# Refining a minibinder against MepB

The starting design was an 88-residue helical minibinder, modelled against MepB, a protein from Bacilli.

Target sequence: MDSEKLLLEMFRDIEDLDLSIKGYEDQNKDYEAILVEINQTLYRCRRAKLTPKKKGYFVALWEKNKFNKNQTYNDQNMPGKLIITVIDGPQIGLFIIPRWTLIEKGILQTASQKGKMAFRIYPPWSKDLNDTASQTQTWQLDYFIDLSDVVDAKKIRQLI

Starting binder sequence: EDFDEYADEMYDLFEDRGYEAYKRIPKKYGQKPPKDYDDFFRRVANNSAFNDVLQEAFQQYPNDPSKAKSSILSGLEKFLEELVKEQQ

Every structure and outcome here came from prediction, not from experiment.

The binder's first helix laid F3, A7 and Y11 across a hydrophobic patch formed by the target's F58, W62, M117 and A118. Further along, D12, E15 and D16 made salt bridges in the region of target K54 and R120. Helix 2 reached target T132, and helix 3 followed the target loop from K114 to M117. Each step altered the baseline, the best design up to that point.

## Step 1: D4L + D38T

This variant ranked far lower than the starting design. Binder D4 had hydrogen-bonded to target W62 and the N28 backbone, while D38, on helix 2, lay against target N130. Leucine's side chain cannot make such bonds, which may have mattered, but the variant could not be placed reliably and neither change was isolated. Both were dropped.

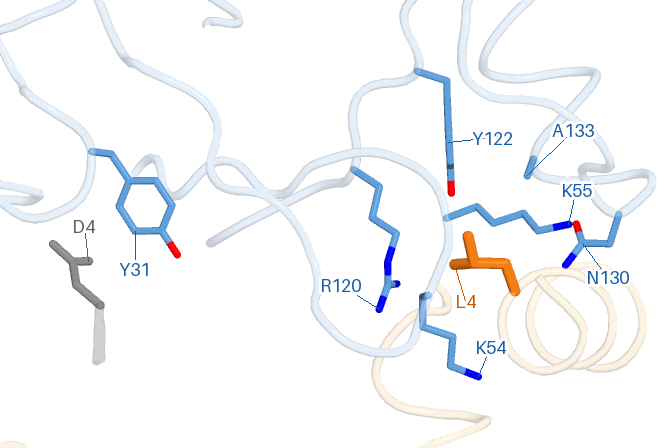
D4L overlaid on the earlier pose, with target residues including Y31, K54 and R120; old side chains are gray, new ones orange and target residues blue. In every panel, a dashed line is a polar contact in that particular model; only those that persist from model to model count as bonds in the text.

## Step 2: A7K + Q59D

The pair scored far below the baseline and was discarded. Binder A7 had rested on target F58, and Q59, on helix 3, against target Q71. No dependable binding mode emerged. A charged lysine plausibly suited the hydrophobic patch poorly, although the aspartate could also have contributed.

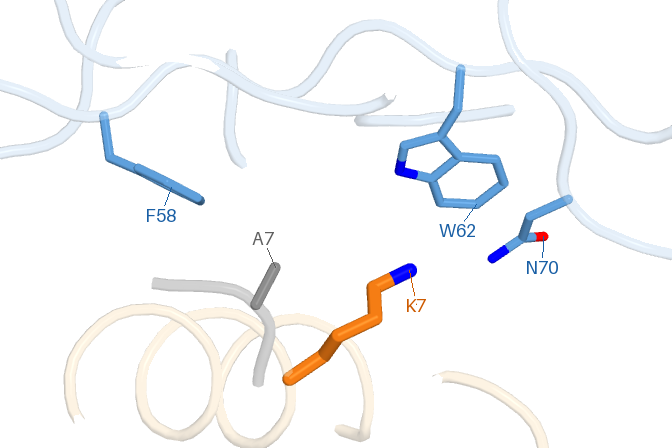
A7K with target F58, W62 and N70.

## Step 3: F3A + Y11F

These changes were predicted to impair binding severely and were rejected. Binder F3 had covered target W62, M117 and A118, while Y11 touched target F58 and hydrogen-bonded to the A118 backbone. Alanine removed one aromatic ring, and phenylalanine removed the other's hydroxyl. With the variant's placement uncertain, either loss might have been responsible.

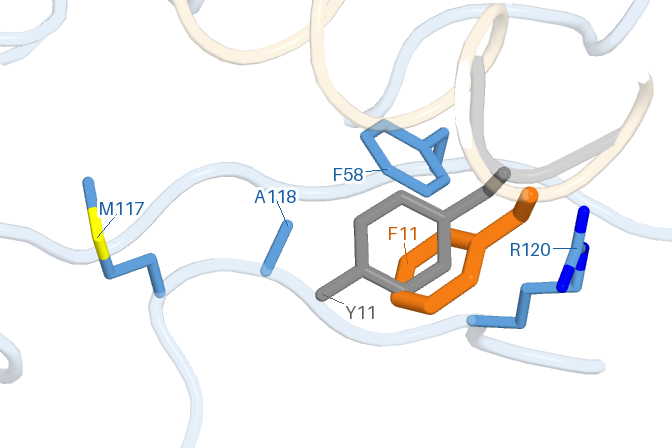
Y11F overlaid on the earlier pose, with target F58, M117, A118 and R120.

## Step 4: D8V + Q55N

The variant ranked higher and became the baseline. Binder V8 kept the aspartate's contacts with target T51 and F58 and added P52, probably sparing the cost of burying a charge beside an aromatic ring. On helix 3, N55 hydrogen-bonded to the target's G115 backbone, where the longer glutamine had reached K116 and the M117 backbone. Either change could have supplied the gain.

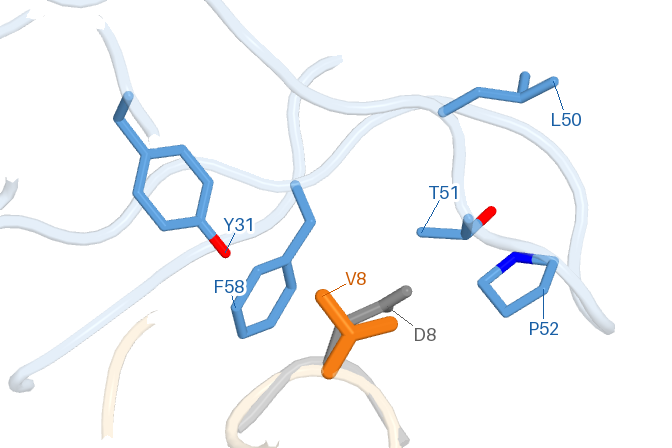
D8V with target T51, P52 and F58.

## Step 5: D2T + A7L

This pair was expected to help binding and was carried forward. Binder L7 spanned target F58 and M117, whereas alanine had reached only F58, suggesting room for a larger nonpolar group. Position 2 made no lasting contact in either form. The whole binder also shifted: F3 met target N70 and F41 met target K116, while D4 lost its hold on target N28 and K29.

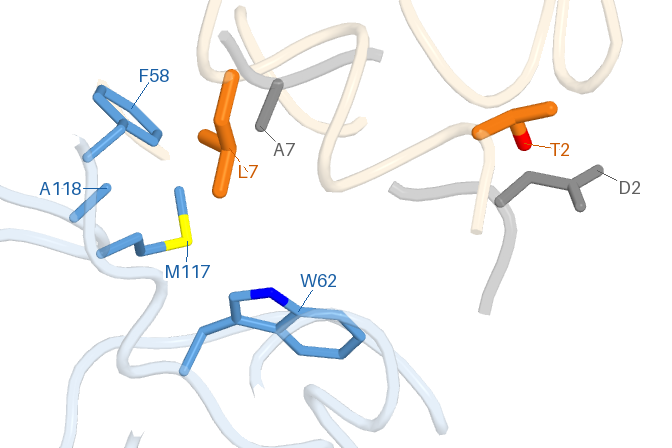
A7L and D2T with target F58, W62, M117 and A118.

## Step 6: Y37F + Q59F

The result fell far below the baseline, which stood. Binder Y37 had lain against target T132, and Q59 now only grazed target K69. Both replacements removed hydrogen-bonding groups, but the variant had no trustworthy pose, so the cause remained unclear.

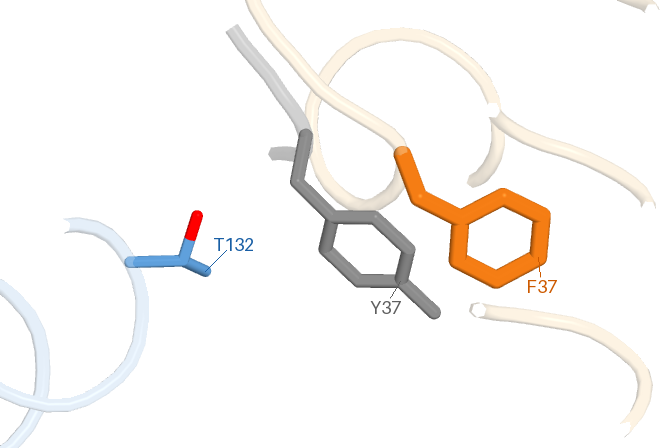
Y37F overlaid on the earlier pose, with target T132.

## Step 7: Q59E + E86K

Predicted binding improved, and both changes were kept. Binder E59 turned a glancing contact with target K69 into a salt bridge, while position 86, on helix 4, stayed clear of the target. The new charge pair was the likelier explanation. Aspartate at 59 had fared badly, but it was shorter and had been accompanied by A7K.

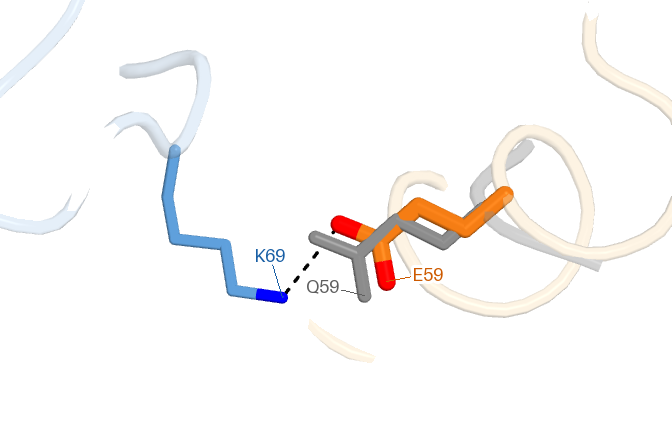
Q59E with target K69.

## Step 8: F41S + A45H

This variant scored above the baseline and replaced it. Both helix 2 changes converged on target K116. Binder S41 hydrogen-bonded to the lysine that phenylalanine had merely leaned on, and H45 lay against it, where alanine had only brushed target K114 and G115. Together they may have suited both the lysine's polar tip and its hydrocarbon stem. Elsewhere, binder D12 lost its close contact with target K54.

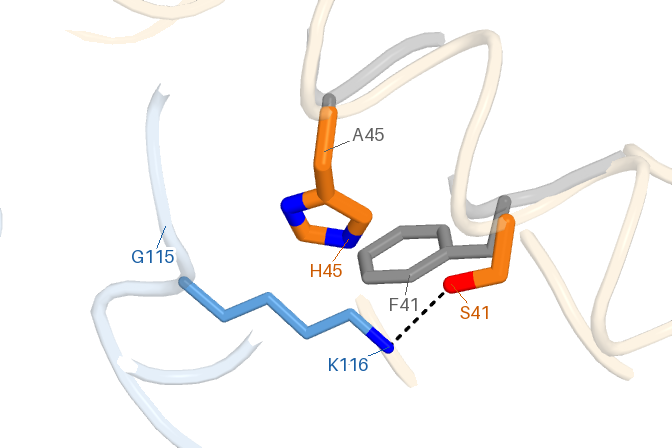
A45H and F41S with target G115 and K116.

## Step 9: N46D + L54V

The changes were expected to hurt binding badly and were not retained. Binder N46 had touched target Q113 and hydrogen-bonded to the K114 backbone; D46 scarcely reached either. Aspartate lacks asparagine's hydrogen-bond donor, which could explain that loss. On helix 3, V54 skimmed target M117 where leucine had no persistent contact, and it may also have disturbed the binder's own packing.

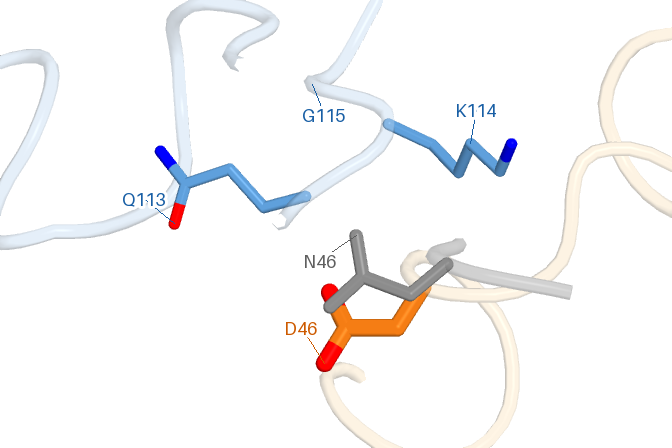
N46D with target Q113, K114 and G115.

## Step 10: V8L + E15D

The pair ranked lower and was set aside. Binder L8 touched target F58 just as valine had. E15 had formed salt bridges with target K54 and R120, but the shorter D15 kept only the one to R120, though it still touched K54. Reduced reach was a plausible cause, with leucine's share unresolved.

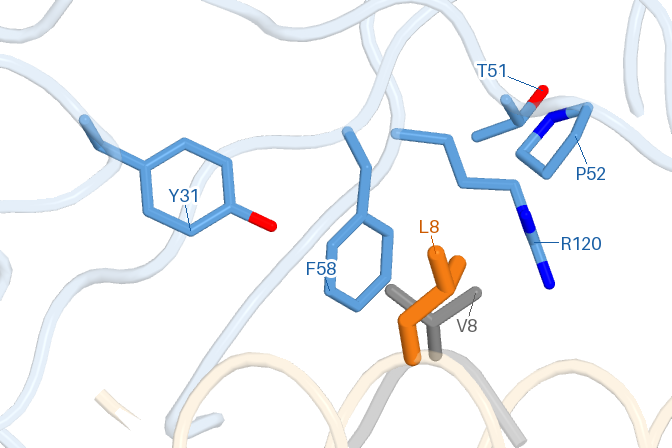
V8L with target T51, P52 and F58.

## Step 11: E9K + E15R

Predicted binding deteriorated sharply, leaving the baseline unchanged. Binder K9 lost the glutamate's salt bridge to target K53. R15 gave up the bridges to target K54 and R120 and put a positive charge near K54. Binder Y11 also moved its backbone-directed hydrogen bond from target A118 to M117. Reversing charges against this basic surface probably drove the decline.

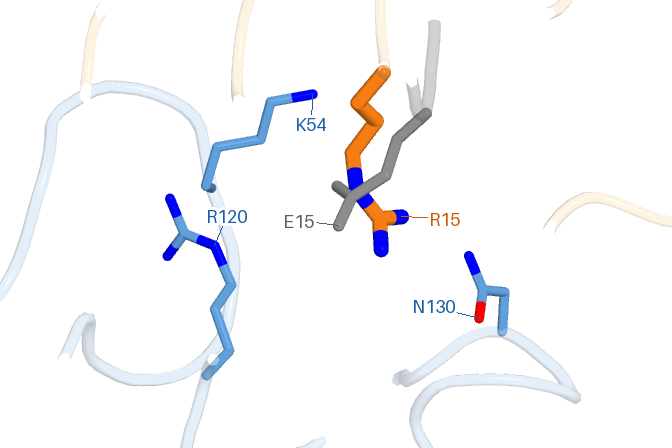
E15R with target K54, R120 and N130.

## Step 12: D4N + K78E

The variant ranked above the baseline and was adopted. Binder D4 had sat near the like-charged target D30. Neutral N4 hydrogen-bonded to D30 and to target N28 while keeping the bond to W62, and binder E1 gained contacts with the same target loop. Position 78, on helix 4, remained off the interface. Removing repulsion while preserving polarity probably helped, a reading consistent with the earlier D4L variant.

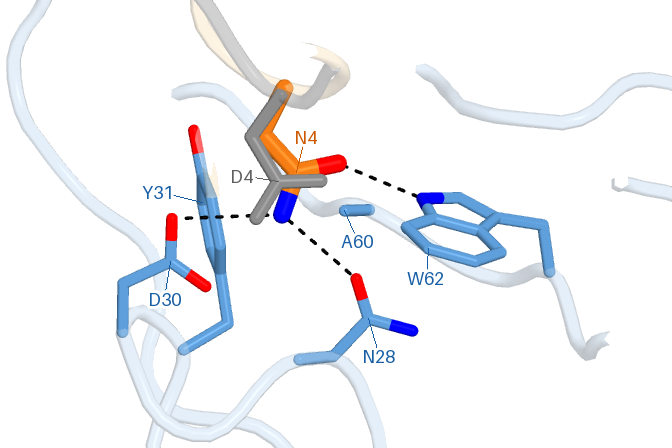
D4N with target N28, D30, Y31 and W62.

## Step 13: F3E + R42I

This combination scored far lower and was rejected. Binder E3 still touched target W62 and N70 and gained a salt bridge to K64, but it lost phenylalanine's contact with M117. On helix 2, R42 had hydrogen-bonded to the target's E104 backbone and rested on K105; isoleucine held neither. The new salt bridge apparently could not offset the combined losses.

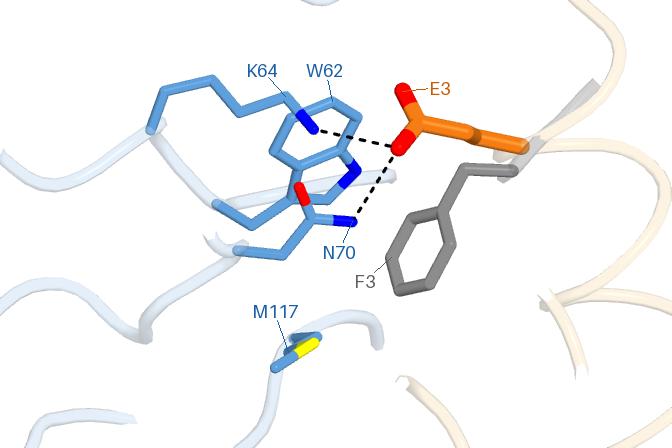
F3E with target W62, K64, N70 and M117.

## Step 14: Y19W + L54I

The variant ranked lower, so the baseline held. Neither binder position, 19 on helix 1 or 54 on helix 3, consistently touched the target before or after. Binder K69 came near the like-charged target K53, but the contacts offered no clear explanation.

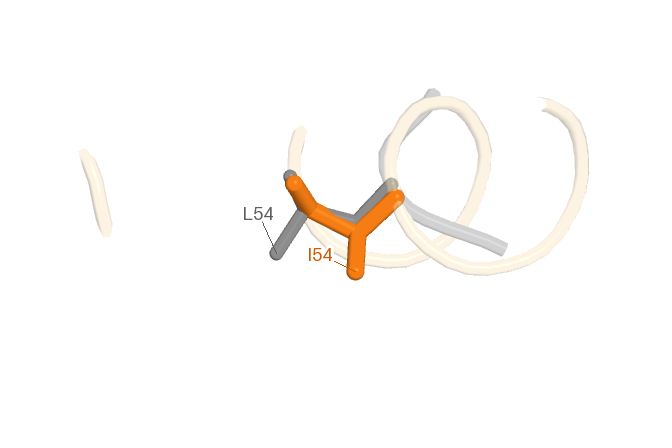
L54I, with no target residue near enough to be drawn.

## Step 15: I25T + R42I

A large loss of binding was predicted, and the pair was dropped. Binder I42 only skimmed target E104, K105 and G106, again without arginine's hydrogen bond. Position 25, on helix 1, stayed out of the interface, though threonine might have weakened the binder's internal packing. The recurrence of R42I pointed to the arginine's importance without isolating it.

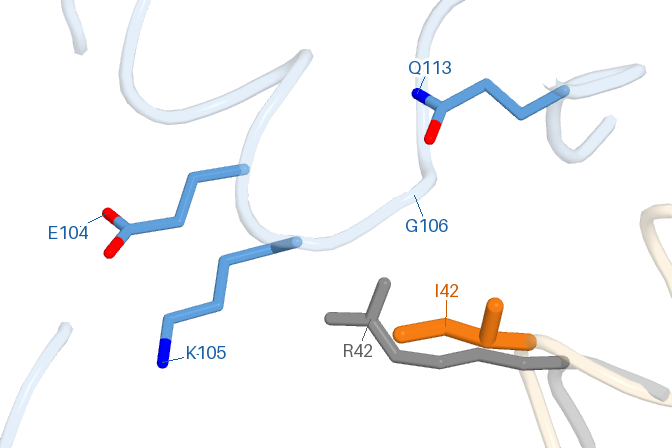
R42I with target E104, K105, G106 and Q113.

## Step 16: Y19W + I25T

This pair scored far below the baseline and was discarded. Binder W19 made a faint new contact with target T132, and T25 made no stable one. Although unchanged, binder R42 lost its hydrogen bond to the target's E104 backbone, hinting at an indirect effect on helix positioning. I25T could therefore have contributed to the previous step's decline too.

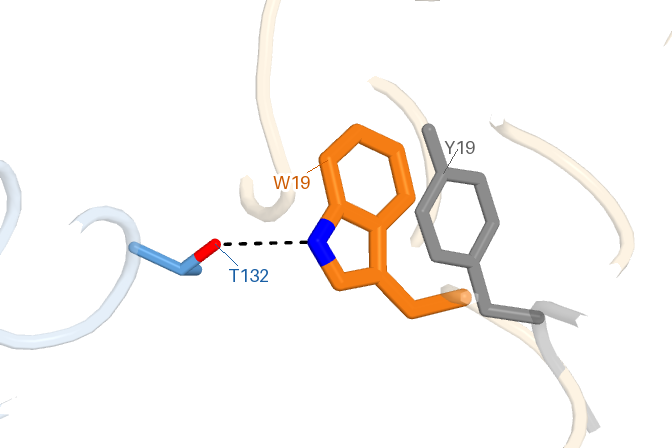
Y19W with target T132.

## The final design

The best design was the one from step 12, carrying D2T + D4N + A7L + D8V + F41S + A45H + Q55N + Q59E + K78E + E86K. It ranked far higher than the start, and its interface was predicted with confidence.

Final binder sequence: ETFNEYLVEMYDLFEDRGYEAYKRIPKKYGQKPPKDYDDFSRRVHNNSAFNDVLNEAFEQYPNDPSKAKSSILSGLEEFLEELVKKQQ

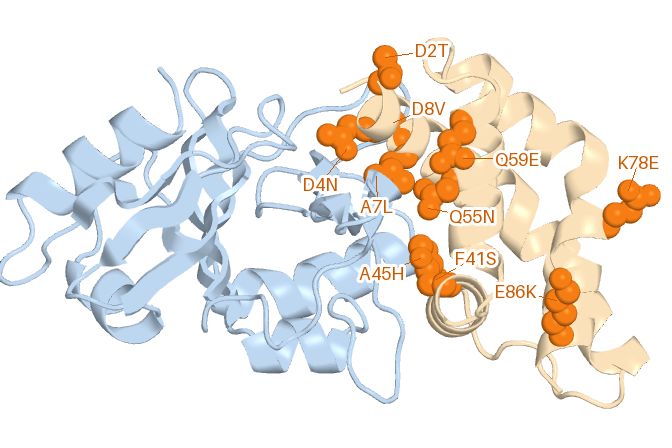
The final complex, with the target in pale blue, the binder in pale orange and side chains that differ from the start as orange spheres.

## What MepB wants from a binder

Because changes came in pairs, individual preferences remained inferences. The predictions favored a hydrophobic face on helix 1, with binder F3, L7, V8 and Y11 covering target F58, W62, M117 and A118, and Y11 retaining its hydroxyl. Beside that patch, they favored a neutral amide at binder position 4, facing target N28 and D30.

Acidic binder residues suited the target's basic sites: D12, E15 and D16 at target K54 and R120, and E59 at target K69. On helix 2, the favored arrangement placed binder S41 and H45 around target K116 and Y37 against target T132, with R42 and N46 hydrogen-bonding to the target's backbone.

The predictions argued against charges at binder positions 3 and 7, positive residues facing target K53 and K54, shortening E15, and removing hydrogen-bond donors. They also advised caution at binder positions 19, 25 and 54, where variants ranked lower despite little direct contact with the target.